Designing a minibinder against a Mucilaginibacter Rieske protein

The target is a Rieske domain-containing protein from Mucilaginibacter, and the sequence used here may cover just one domain of it.

Target sequence: MIASAGVAIGSLASCSTLPVYQTAISNQTVTVPASLFEKSNLQIIQPKNLYYNIALKKENDGSYTALLLRCTHADNQLITTGNGYKCTLHGSAFNQEGQVTIGPAEKPLHKYPTEINNGQIIIHLS

The binder starts as this 76-residue helical design: NAALIFLIRLKRFRKLVLFQIKILKYLKKKGFSRKYIIYKVHKYKKILKKIIEQNPEPPFFQLFRFFQKNVNLILQ

In silico complex, binder last:
């Protein structure tokens, strides 16, 4: 996929779509610069060798919460709703902490440990 | 030769992804039930994941994500 080199999708209206931060996975971790949170407390991370995105949220105490955006009922990529996450297949919904608010999902979203080191946020995928 | 084989496999995978998306859009346009479309989505995802298991490189994952984005747009 050479065309994935950042060529615009071909529409000025596409600049209103939700951007994601693409990054490589190294040693089963994902590293994200803390500077991404200067204007927003939520970033959608797209690891290059993973099927699903990760929601990375900056908490009020300065810690970070990383949630796997995979519906726990269906094998589906969740989308953001402003107050949480939603699965389009069967309508499951999850709050900002990854807890189920609307079924048929029954389990919370998978949460990854995080740490902060030298201006970088490290998400441990294992 | 190995780089050429990779590019051929990637091109075929892209065509498959686009074809599956085209079918899903057609099913929605023609008024097929949401349940039937979701059934097709699950079958298509299984096929795509099996191919990615044999070619676990970033461009294949990117195409899978492109498929998921289109599914969400179709069913949103």

The site is made mostly of target loops, around Q46 to N53, A74 to I79 and T88 to H90, and the binder faces it with its second and third helices. Every structure and every effect on binding here comes from computer prediction, with nothing measured. Each round makes one or two replacements in the template, meaning the best design so far.

Binder I38 rests against target L89 and H90, and binder H42 against target A74. How does I38→W/H42→Y change binding? It sharply erodes predicted binding, and the model cannot place the binder reliably. Both new side chains are larger, so crowding is plausible, though either could be responsible.

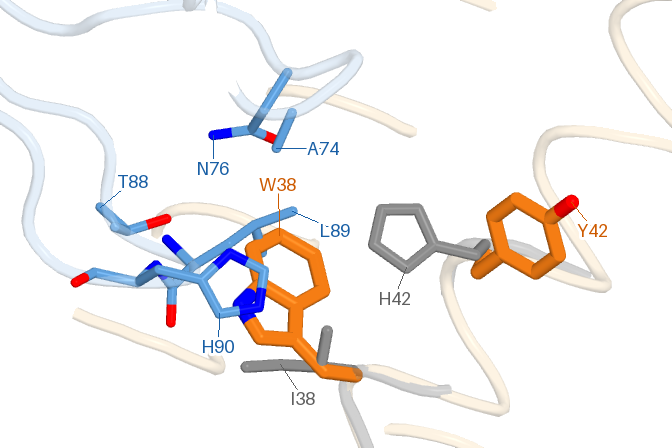
I38→W/H42→Y near target A74, L89 and H90, with old side chains in gray, new ones in orange and target residues in blue. Throughout, dashed lines are the polar contacts of just the one model drawn; the discussion ignores those that don't recur across predictions.

Binder K22 and K29, on the first helix, make no lasting contact with the target. How would a version differing only by K22→R/K29→R compare? Its predicted affinity is higher, and it becomes the template. Neither arginine settles against the target, so the contacts do not explain the gain, and the two share the credit.

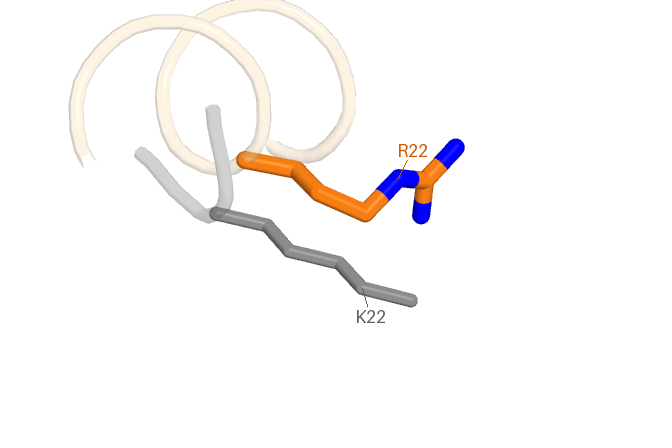
K22→R, with no target residue near enough to draw.

Binder K49 lies against target Y51, hydrogen bonds to Y52 and forms a salt bridge with D75, close to the like charge of target R70. Binder F61 covers target N49, L50 and Y51. Would you expect K49→R/F61→Y to loosen the hold? Yes, the modelled hold is far looser. The tyrosine keeps the old packing and the arginine still reaches Y51 and Y52, but the salt bridge is gone. New hydrogen bonds, from binder R65 to target N53 and binder N72 to target N76, do not make up the difference. The lost bridge is a likely culprit, although the added hydroxyl may also matter.

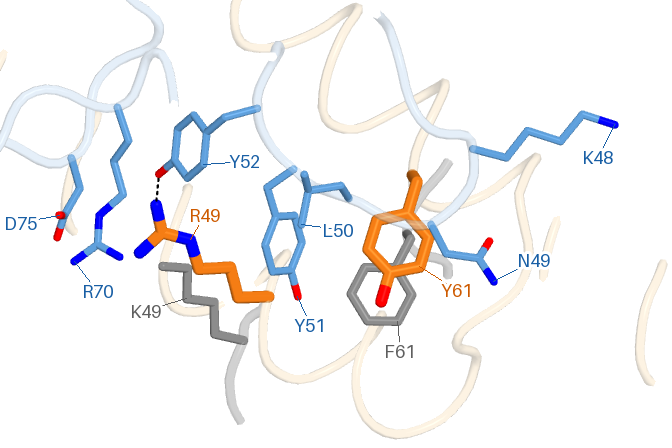
K49→R/F61→Y beside target N49, Y51, Y52, R70 and D75.

Binder I52 and F64 both press on target Y51. Is the I52→V/F64→D variant worse than the template? Yes, it is predicted to bind far worse, with no dependable arrangement of the complex. Valine shortens one side chain and aspartate swaps a ring for a charge, which together probably strip nonpolar cover from Y51.

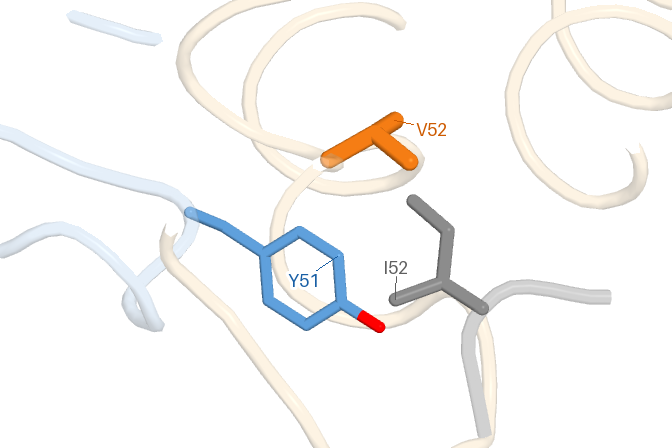
I52→V next to target Y51.

Binder R34 hydrogen bonds to the backbone of target T88, while binder F61 sits on target N49 to Y51. What does R34→M/F61→G do to binding? Computed binding falls steeply, and the binder's position becomes uncertain. Methionine cannot donate that hydrogen bond, and glycine removes the ring and tends to weaken a helix. Either loss might be enough.

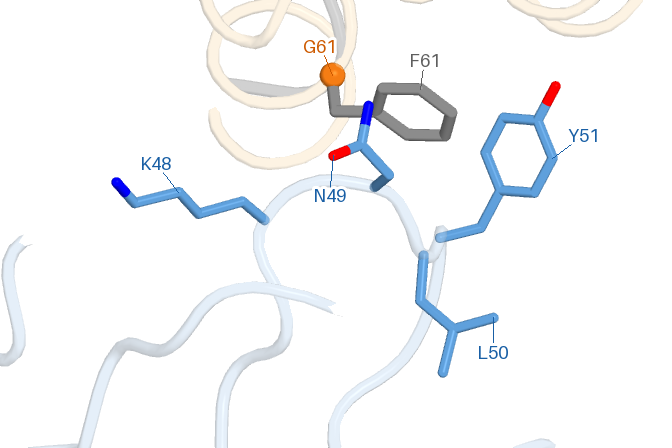
F61→G alongside target K48, N49, L50 and Y51.

Binder K69, on the third helix, has no consistent partner on the target. How does affinity compare with K69→R alone? It is predicted to be higher, so R69 joins R22 and R29 in the template. This arginine forms no stable contact either, leaving the improvement without a visible cause at the interface.

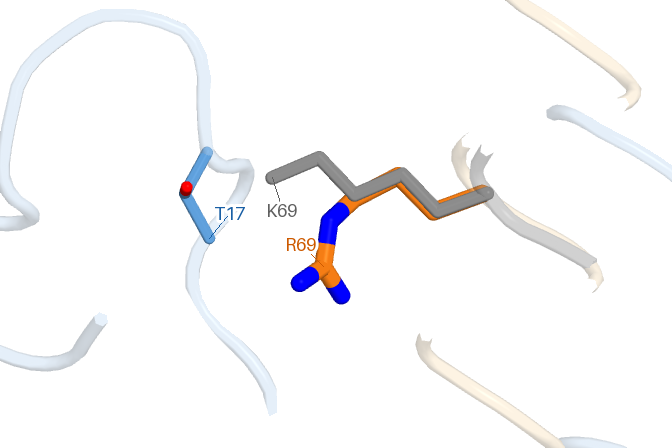
K69→R with target T17 nearby.

Binder K49 touches target Y51 and Y52 and pairs with D75, near R70. Would K49→I loosen the hold? Yes, the predicted hold weakens greatly, and no trustworthy binding position emerges. Isoleucine offers nonpolar surface but neither a hydrogen bond donor nor a charge. Since the arginine variant also lacked the bridge to target D75, that pairing looks important.

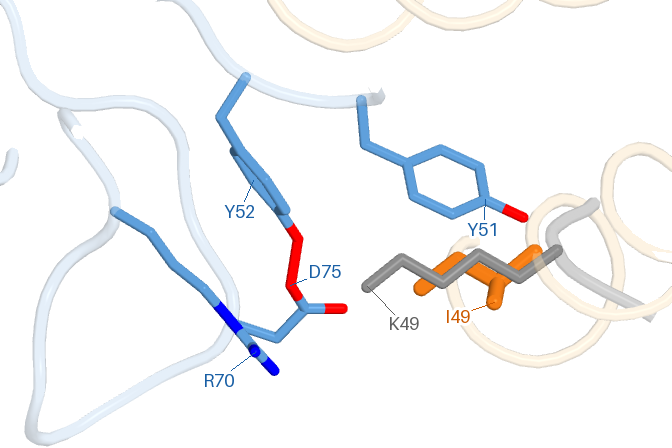
K49→I among target Y51, Y52, R70 and D75.

Binder R12 is on the first helix, with no regular target contact. Is the R12→K variant a worse binder? No, it is about equivalent in the prediction, and the template keeps R12. The lysine also stays clear of the target and preserves the charge, so little change makes sense.

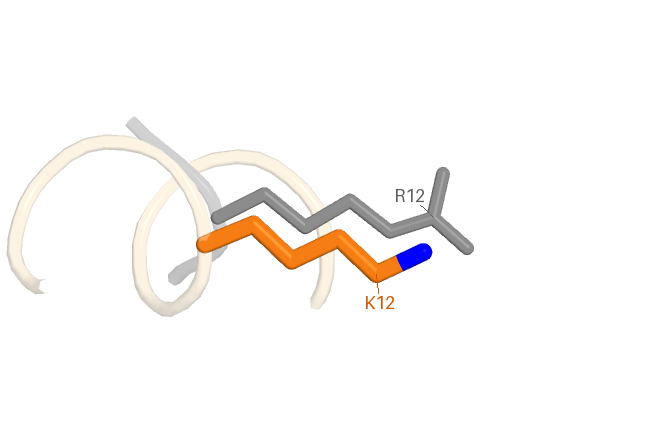
R12→K, with no target residue within drawing range.

Binder I52 leans on target Y51. How does I52→F affect binding? It badly erodes predicted binding, leaving the model unsure where the binder goes. A ring beside a tyrosine can be favorable, but this space may suit only the shape of isoleucine.

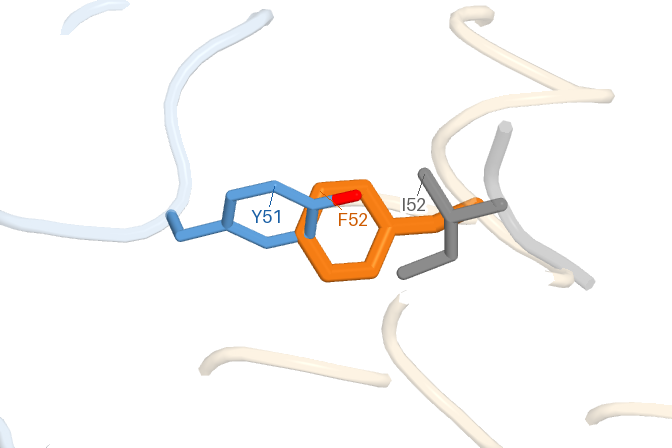
I52→F beside target Y51.

Besides binder I52 on target Y51, there is binder P58, at the start of the third helix, resting on target K48 and N49. How would a version with I52→E/P58→N compare? Its computed affinity is much lower, with no convincing complex. Both replacements put polar groups where nonpolar ones packed, and asparagine also gives up proline's rigidity. This round cannot separate their effects.

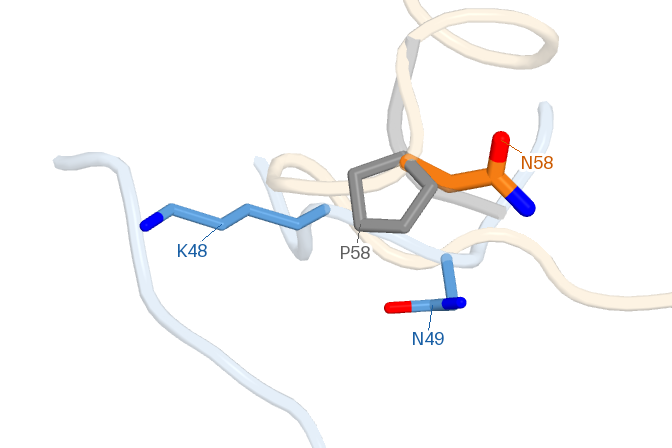
P58→N near target K48 and N49.

Binder R65 lies along target Q46 and hydrogen bonds to the backbone of P47 and L50. Would you expect R65→E to loosen the hold? Yes, it is predicted to loosen drastically, and the binder has no clear placement. Arginine can donate hydrogen bonds to backbone carbonyl oxygens, whereas glutamate would probably repel them.

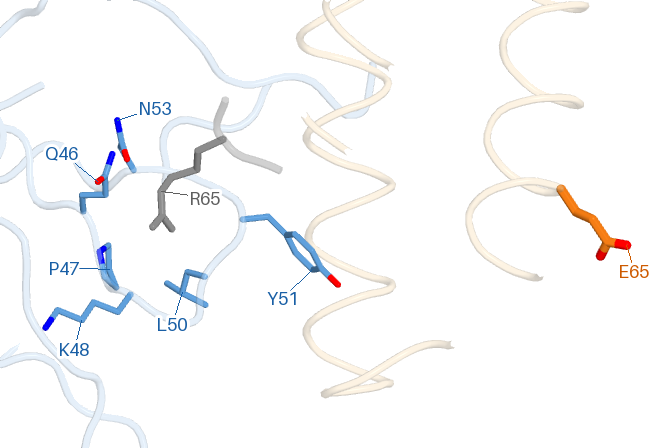
R65→E facing target Q46, P47, L50 and N53.

Binder Q68 hydrogen bonds to the backbone of target Y51 and Q77, and packs against Y52 and Q77. Is Q68→L worse than the template? Yes, far worse in the model, which finds no reliable fit. Leucine is similar in size but lacks the amide, so it likely leaves backbone groups on both target loops without a partner.

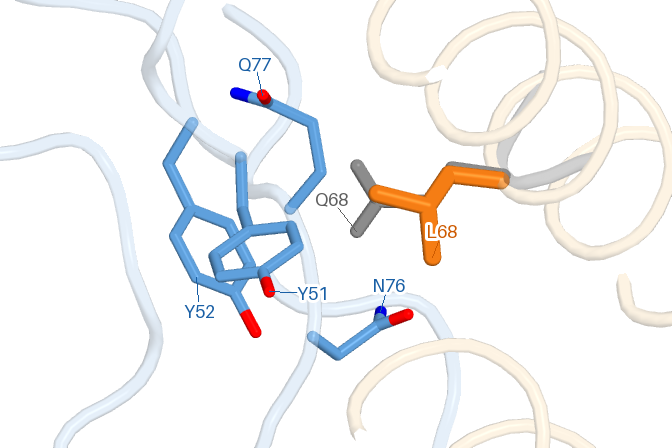
Q68→L amid target Y51, Y52, N76 and Q77.

Binder I52 contacts target Y51 in the template. What does I52→W do to binding? Predicted binding drops heavily, and the docking is again uncertain. Tryptophan is bulkier still than phenylalanine. Together with the valine and glutamate variants, each of which carried a second replacement, this suggests a closely fitted nonpolar spot.

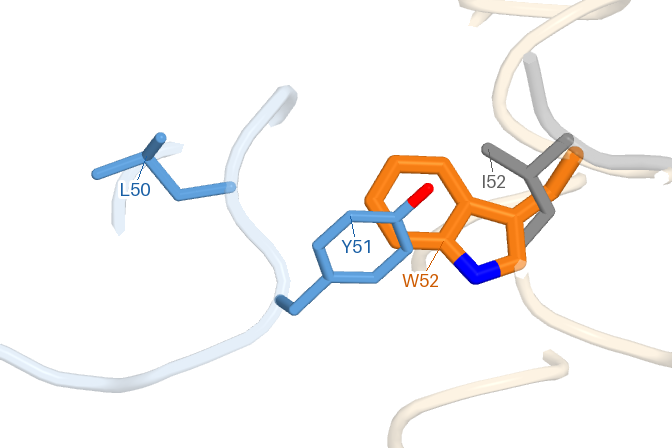
I52→W by target L50 and Y51.

Binder P58 nestles against target K48 and N49. How does affinity compare when the only difference is P58→A? It is predicted to be much lower, without a well-defined complex. Alanine is nonpolar and comfortable in helices, so the proline ring itself seems to matter, through its packing or by fixing the turn into the third helix.

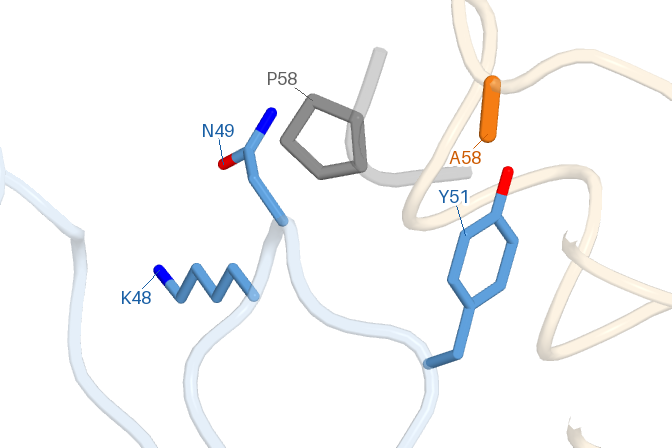
P58→A close to target K48, N49 and Y51.

Binder L75, near the end of the third helix, only grazes target T88 and L89. Would L75→F loosen the hold? No, it tightens the modelled hold, and F75 enters the template. The ring packs properly against T88 and L89, probably filling space that leucine left open. Binder H42 also picks up packing against target A74 and a hydrogen bond to its backbone.

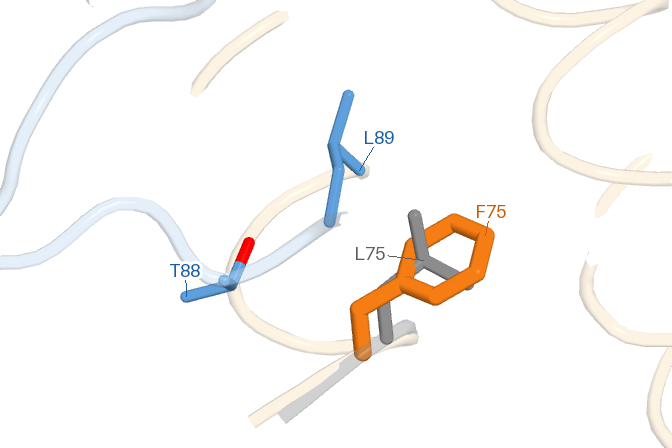
L75→F at target T88 and L89.

Binder K45 hydrogen bonds to target N76 and the backbone of D75, and binder F75 now lies on target T88 and L89. Is K45→R/F75→Y worse than the template? Yes, predicted binding is far worse, and the binder cannot be positioned with confidence. Arginine's broad tip may not fit where lysine's did, or the tyrosine hydroxyl may be unwelcome near L89. Neither replacement is tested alone.

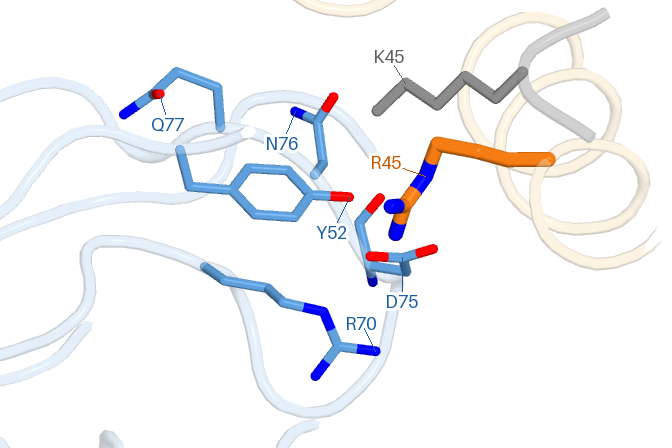
K45→R near target R70, D75, N76 and Q77.

Binder F66 touches target I9, in a helix outside the main loops. How does F66→I change binding? It leaves predicted binding about as it is, and the template keeps F66. Isoleucine holds no steady contact with the target, which suggests that the touch on I9 contributes little.

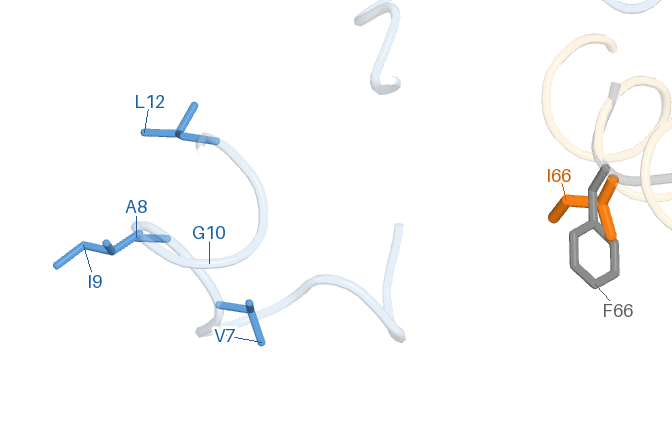
F66→I near target V7, I9 and L12.

Binder F19, on the first helix, has no persistent target contact. How would a version with F19→K compare? Its computed affinity is roughly unchanged, so the template stands. The lysine does not engage the target either. The hydrogen bond from binder H42 to target A74 disappears, hinting that this bond is not the main source of the gain from F75.

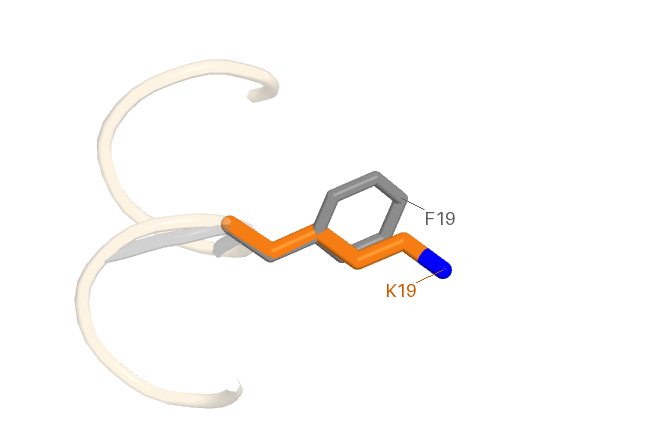
F19→K, with no target residue close enough to show.

Binder R34 hydrogen bonds to the backbone of target T88 and L89 in the current template, and binder F61 covers target N49 to Y51. Would you expect R34→Y/F61→E to loosen the hold? Yes, the predicted hold is far weaker, with no credible placement. Tyrosine is unlikely to reproduce arginine's hydrogen bonds, and glutamate puts a charge where a ring packed. Again, the blame cannot be divided.

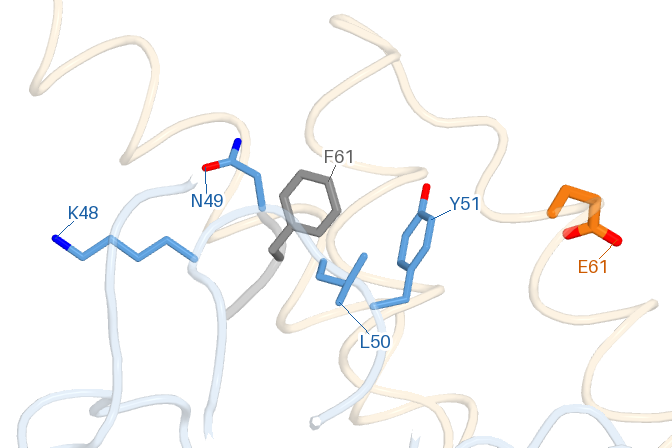
F61→E against target K48, N49, L50 and Y51.

The best design overall carries K22→R/K29→R/K69→R/L75→F. It is predicted to bind far better than the starting design, with a confidently modelled interface.

Its sequence is: NAALIFLIRLKRFRKLVLFQIRILKYLKRKGFSRKYIIYKVHKYKKILKKIIEQNPEPPFFQLFRFFQRNVNLIFQ

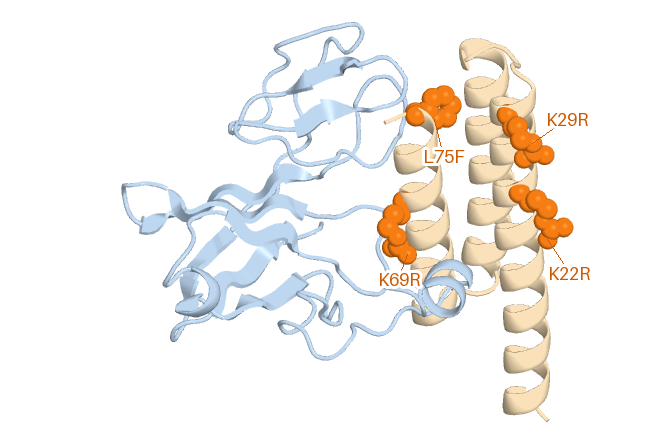
The whole final complex, with the target in pale blue, the binder in pale orange and side chains that differ from the start as orange spheres.

The predictions favor a close nonpolar fit around target Y51 and the loop leading to it, supplied by binder I52, P58, F61 and F64. The evidence is most direct for isoleucine at 52 and proline at 58, since the two phenylalanines were only changed in paired replacements. At the other end of the site, target T88 to H90 is covered by binder I38 and F75, with phenylalanine preferred to leucine at 75.

They also favor precisely placed polar groups: binder K49 to pair with target D75, R65 to donate hydrogen bonds to the backbone of target P47 and L50, and Q68 to link the backbone of target Y51 and Q77. Binder R34, H42 and K45 are worth keeping on the weaker evidence of paired replacements. Binder N72, never replaced, adds hydrogen bonds to target N76, Q77 and T88.

The changes to avoid are aromatic rings at binder position 52, loss of the proline at 58, a negative charge at 65, and nonpolar substitutes at 49 or 68. Even seemingly conservative pairs of replacements fare badly within this interface. Binder positions 12, 19 and 66 tolerate the changes tried, and the predictions prefer arginine at 69 and at 22 and 29 together, for reasons the contacts do not reveal.